Interviewer: The target is a DUF488 family protein from Streptomyces morookaense: MRTRPFRLRIGRRRTHQQPEEATVAQGQQVRARRVYEDPERGDGTRVLVDRIWPRGLSKEKAALDEWCKAVAPSTALRRWYGHDPEKFAEFGRRYRAELRDAEHTEALRHLRELAGKRTLTLLTSTRECEISAAAVLTDILGD

The starting nanobody, numbered sequentially along its chain, is: QVQLQESGGGLVQPGGSLRLSCAASGTTLRKFLTGWYRQAPGKERELVASILSRSATLYAESVEGRFTISRDNVKNTLYLQMNSLKPEDTAMYYCRDFLYDSWGQGTQVTVSS

Designer: Every structure described here, and every gain, loss or lack of change, is computed rather than measured.

Interviewer: What does the first swap, p.Ala56Val, do to the binder?

Designer: It ranks far lower than the starting design, which stays the baseline. Ala56 in CDR2 rests against the target's Glu130, and with valine no reliable binding arrangement emerges. A branched side chain may be too bulky there.

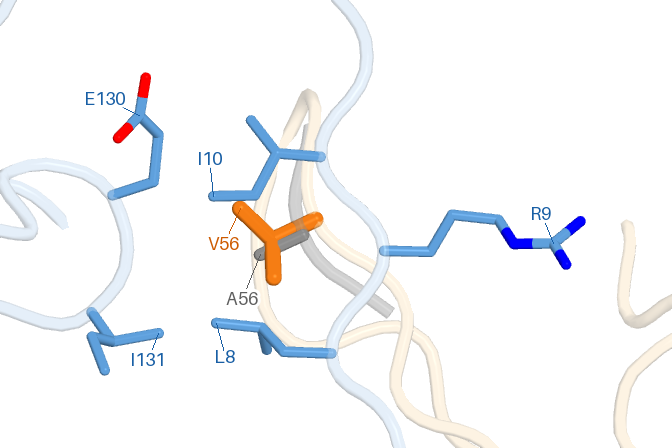
The p.Ala56Val site, with the old side chain gray, the new one orange, and target residues including Glu130 and Ile131 blue. The close-ups each come from a single predicted structure, whose polar contacts are dashed; some don't hold up in repeat predictions, and the text doesn't count them.

Interviewer: How about p.Leu58Gly, also in CDR2?

Designer: Computed binding goes down sharply. Leu58 touches the target's Phe6, Leu8, Pro85 and Glu86, bridging a strand and a helix. The glycine variant cannot be placed with confidence, plausibly because it leaves this largely nonpolar patch unfilled.

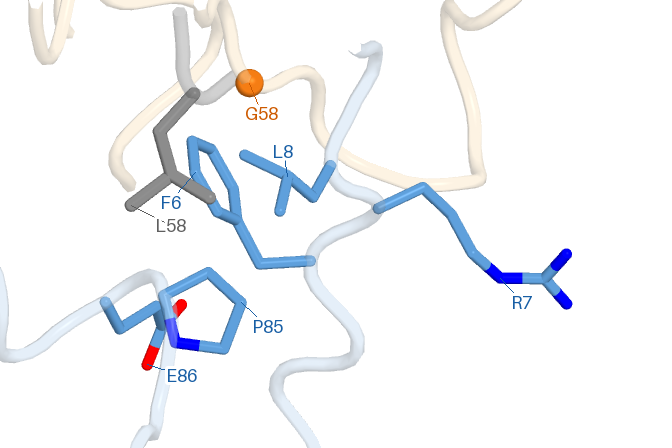
The p.Leu58Gly site with target Phe6, Leu8, Pro85 and Glu86.

Interviewer: And p.Leu58Tyr at the same position?

Designer: That is also a much poorer predicted binder, with no trustworthy pose to compare against leucine's contacts. Taken with glycine, it suggests that the patch suits a medium-sized hydrophobic side chain.

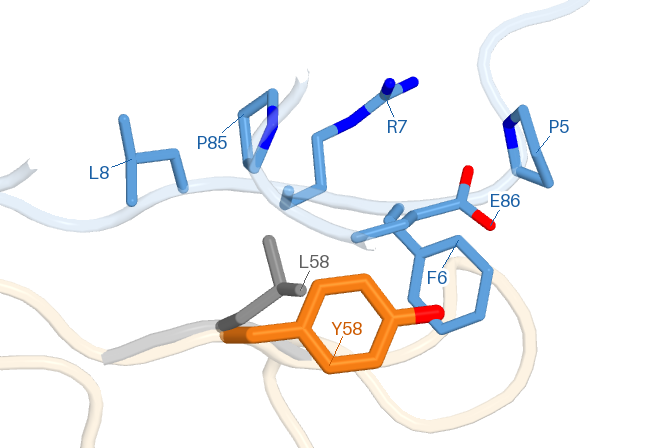
The p.Leu58Tyr variant laid onto the baseline pose, with target Phe6, Leu8, Pro85 and Glu86.

Interviewer: What happens with p.Phe32Leu in CDR1?

Designer: It is predicted to bind far more weakly. Phe32 lies against the target's helical Asp139, whereas leucine finds no lasting partner. The binder's Leu33 also loses target Phe88, and its Arg30 moves away from target Arg96. The ring may help seat the whole loop.

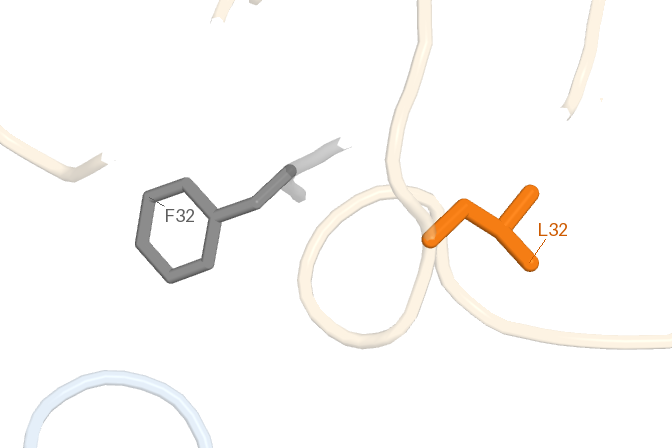
The p.Phe32Leu site, with the earlier binder laid onto the new pose.

Interviewer: What about p.Arg54His in CDR2?

Designer: It ranks much lower. Arg54 only grazes the target's Val30, and histidine makes no consistent contact, so local packing hardly explains the drop. Elsewhere, binder Arg30 and Leu99 part from target Arg96, while the binder's own Arg96 approaches target Arg93, a potentially repulsive pairing.

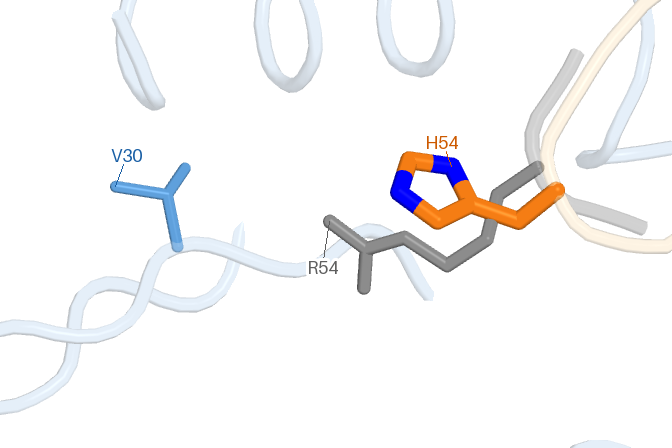
The p.Arg54His site with target Val30.

Interviewer: How does p.Phe98Trp in CDR3 fare?

Designer: It ranks higher and becomes the baseline. Phe98 touches the target's Ala89, and tryptophan reaches both Ala89 and Glu90. Binder Leu99 also gains target Arg93, although Leu58 lets go of target Glu86. The larger ring system probably helps by covering more of the helix.

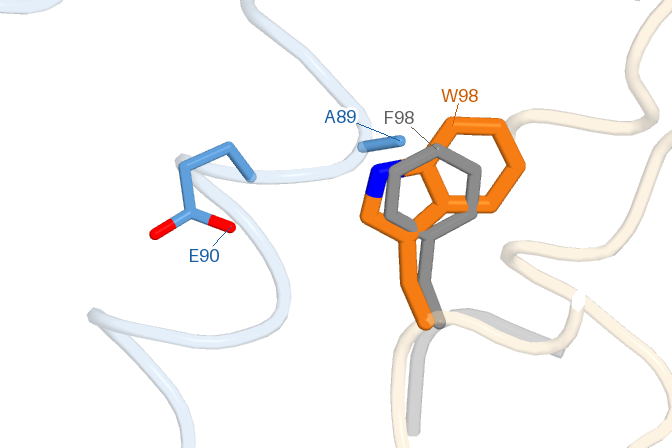
The p.Phe98Trp site with target Ala89 and Glu90.

Interviewer: With Trp98 carried forward, what does p.Leu52Ile do?

Designer: Computed binding falls steeply. Leu52 in CDR2 sits against the target's Phe88, and the isoleucine variant has no dependable pose. The two side chains match in size, so branching nearer the backbone may spoil the fit.

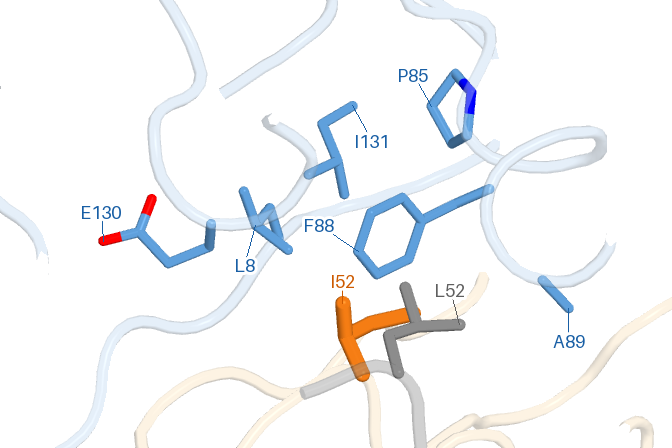
The p.Leu52Ile site with target residues including Leu8, Phe88 and Ile131.

Interviewer: And p.Leu99Lys in CDR3?

Designer: It is a far poorer predicted binder. Leu99 lies along the target's Arg93 and Arg96, while with lysine the binder's placement is uncertain. Leucine can pack against an arginine's hydrocarbon stem, but a positive charge would probably be repelled by this pair.

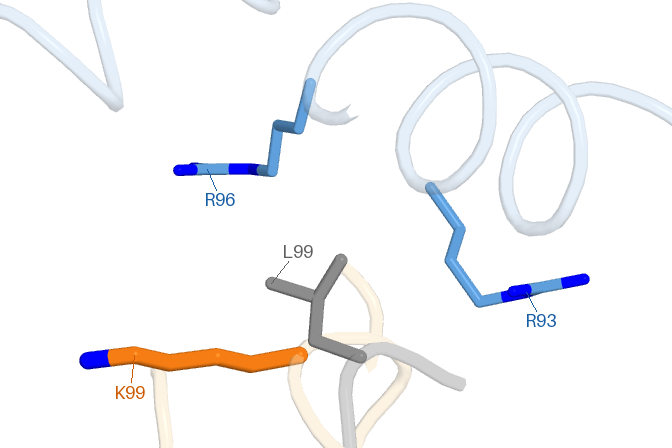
The p.Leu99Lys site with target Arg93 and Arg96.

Interviewer: What comes of p.Ser53Arg in CDR2?

Designer: The design ranks far below the baseline. Ser53 hydrogen-bonds to the backbone of target Glu130, and arginine yields no convincing complex. A short polar side chain seems to fit where a long one may lack room.

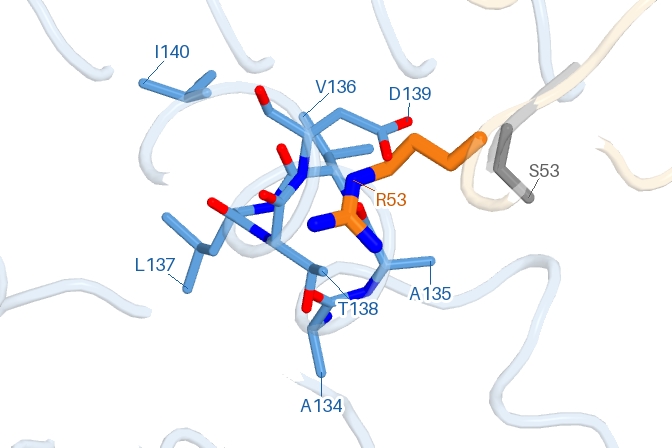
The p.Ser53Arg variant laid onto the baseline pose, with target Ala134 through Ile140.

Interviewer: Back in CDR3, how does p.Trp98Val compare?

Designer: It is predicted to bind much more weakly. Valine keeps the target's Ala89 but trades Glu90 for Arg93, and binder Leu58 regains target Glu86. Those contacts apparently cannot replace the broad face of tryptophan.

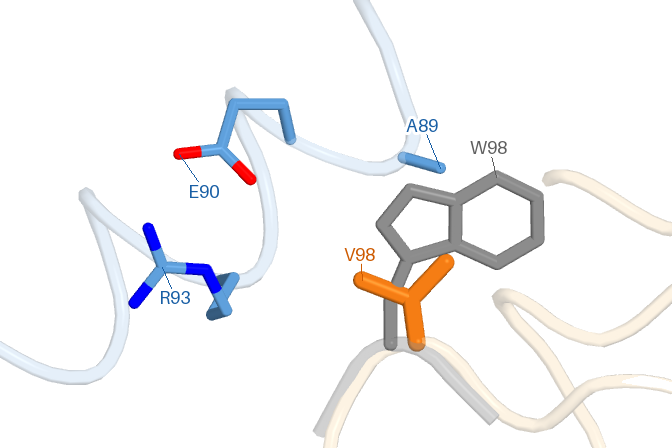
The p.Trp98Val site with target Ala89, Glu90 and Arg93.

Interviewer: What does the p.Tyr59Pro trial show?

Designer: Computed binding goes down a long way. Tyr59 in CDR2 makes a backbone-to-backbone hydrogen bond with target Arg7 and leans on Arg9. Proline gives no reliable pose, perhaps because it lacks an amide hydrogen and restricts the backbone, disrupting the pairing with the target's strand.

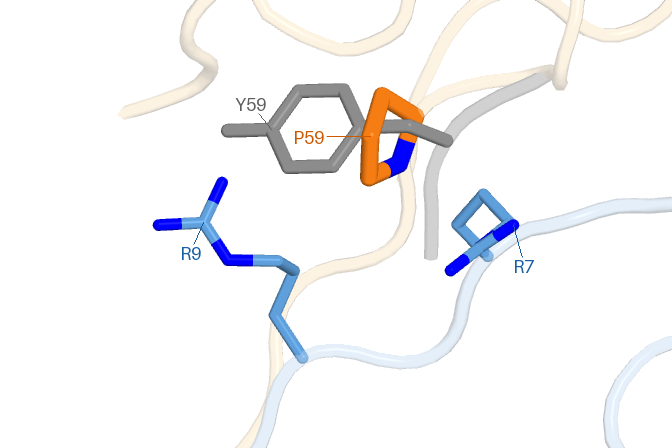
The p.Tyr59Pro variant laid onto the baseline pose, with target Arg7 and Arg9.

Interviewer: How about p.Leu52Tyr?

Designer: It ranks much lower. Where leucine meets target Phe88, tyrosine leaves the complex unresolved. Since both isoleucine and this larger polar ring do poorly, the site appears to select for leucine's particular shape.

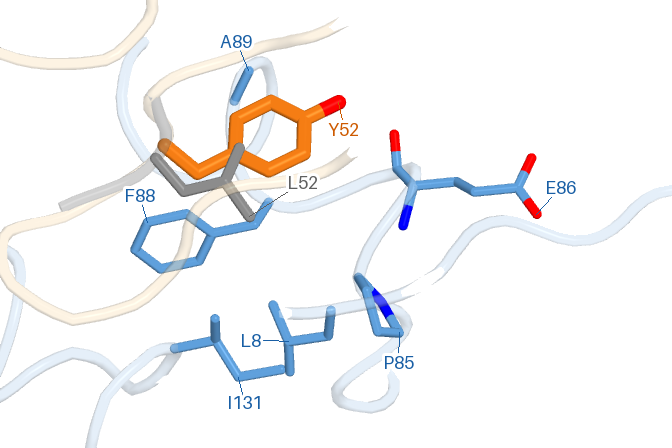
The p.Leu52Tyr variant laid onto the baseline pose, with target residues including Pro85, Phe88 and Ile131.

Interviewer: And p.Trp98Asn?

Designer: This is a much poorer predicted binder. Tryptophan's hold on target Ala89 and Glu90 gives way to an uncertain pose. Asparagine is small and polar, which fits the idea that this position benefits from a large aromatic surface.

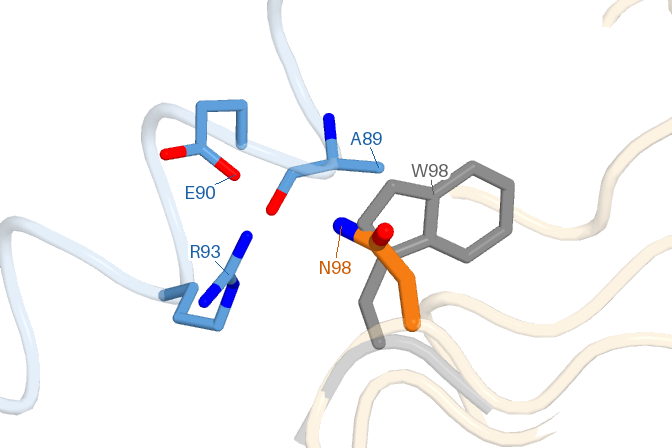
The p.Trp98Asn site with target Ala89, Glu90 and Arg93.

Interviewer: What does p.Phe32Leu do now that Trp98 is present?

Designer: It again ranks far lower. The contact with target Asp139 disappears, and binder Leu33 and Arg30 lose the same neighbours as before. Binder Arg54 also loses a hydrogen bond to the backbone of target Val30. Leu52 and Leu58 pick up target Ile131 and Glu86 respectively, evidently without compensating.

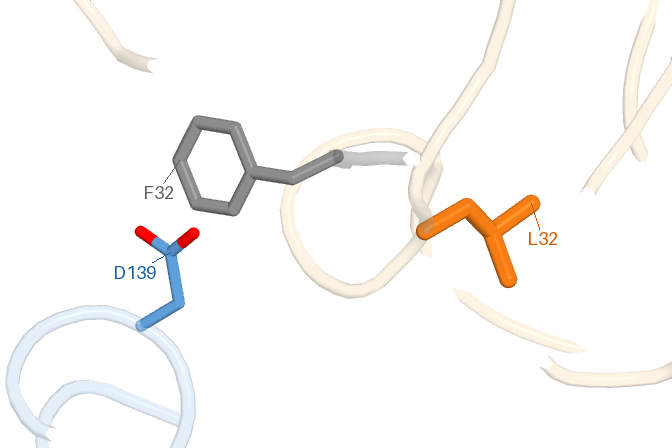
The p.Phe32Leu site with target Asp139.

Interviewer: What happens with p.Ser55Arg in CDR2?

Designer: It is predicted to bind more tightly, and joins Trp98 in the baseline. Serine makes a backbone-to-backbone hydrogen bond with target Gly11. Arginine keeps it, adds a side-chain bond to that backbone, and lies along target Gly11, Arg12, Arg13 and Glu130. With Glu130 it forms a salt bridge and a hydrogen bond from its own backbone. These gains seem to outweigh the nearby positive charge of Arg13.

Elsewhere, binder Arg30 gains a salt bridge to target Asp143, Ser53 bonds to the side chain of target Glu130, and Leu58 recovers target Glu86.

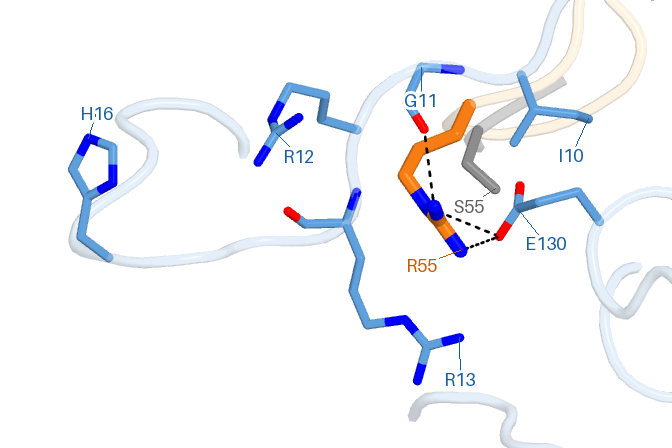
The p.Ser55Arg site with target residues including Gly11, Arg12, Arg13 and Glu130.

Interviewer: With both Arg55 and Trp98 in place, how does p.Phe32Leu fare?

Designer: Computed binding drops sharply once more. Leucine does not retain target Asp139, binder Leu33 loses target Phe88, and binder Arg30 leaves target Arg96. The same pattern on three baselines suggests that gains elsewhere cannot stand in for this ring.

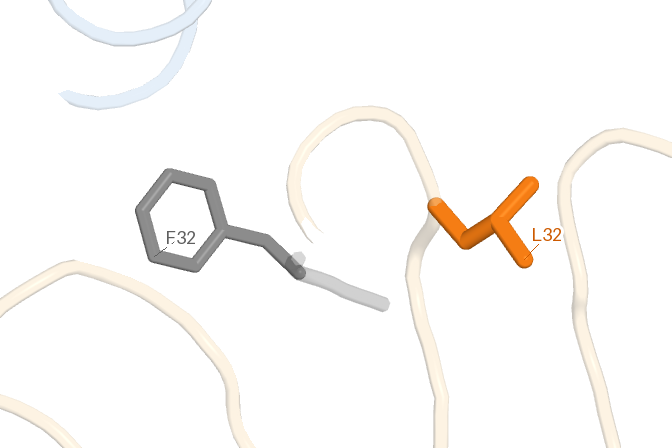
The p.Phe32Leu site, with the baseline binder laid onto the new pose.

Interviewer: And next door in CDR1, p.Leu33Gln?

Designer: It ranks far lower. Leu33 covers the target's Phe88, Ala89 and Gly92, but glutamine keeps only Ala89, and binder Leu99 loses target Arg93. A polar amide is probably a poor match for this nonpolar stretch of helix.

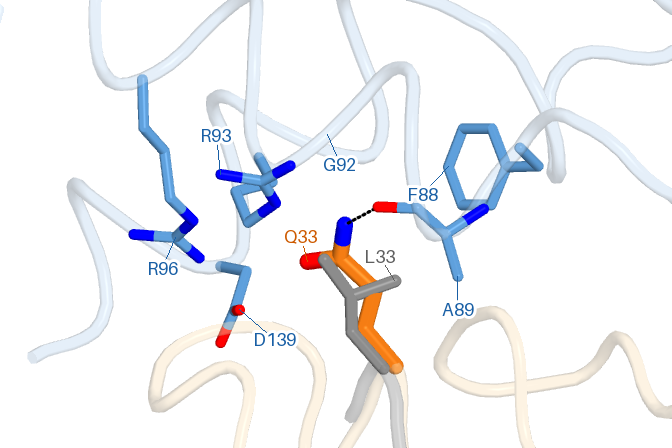
The p.Leu33Gln site with target residues including Phe88, Ala89, Gly92 and Arg93.

Interviewer: Which design ranks highest overall?

Designer: The one carrying p.Ser55Arg/p.Phe98Trp. It ranks far above the start, and its interface is predicted with confidence. Its sequence is: QVQLQESGGGLVQPGGSLRLSCAASGTTLRKFLTGWYRQAPGKERELVASILSRRATLYAESVEGRFTISRDNVKNTLYLQMNSLKPEDTAMYYCRDWLYDSWGQGTQVTVSS

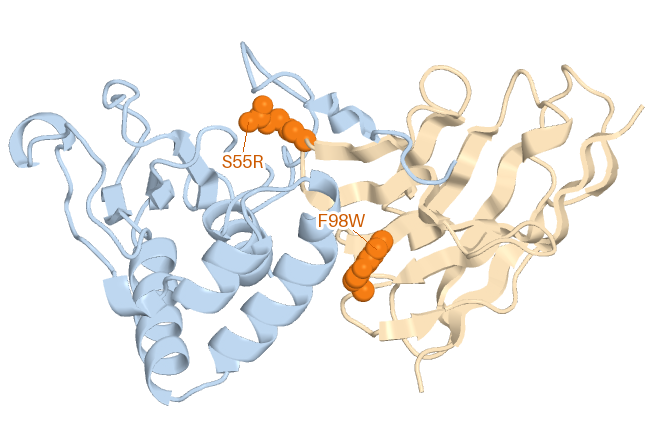
The whole final complex, with the target pale blue, the binder pale orange, and the binder's Arg55 and Trp98 side chains as orange spheres.

Interviewer: So what does this target want from a binder?

Designer: The predictions favor backbone pairing of binder residues 55, 57, 59 and 61 with target Gly11, Arg9, Arg7 and Pro5, supported by salt bridges from binder Glu61 and Glu64 to those arginines. Around target Glu130, they favor a long, positive Arg55 beside small Ser53 and Ala56.

Along the target helix from Pro85 to Arg96, they favor leucines at binder positions 33, 52, 58 and 99, and a broad aromatic at 98. Binder Phe32 is preferred against target Asp139.

They argue against proline in the paired strand, extra bulk at 53 or 56, a polar residue at 33, positive charge at 99, and smaller side chains at 32 or 98. Histidine at 54 is also disfavored, as is reshaping Leu52 or Leu58, even by a swap as mild as isoleucine at 52.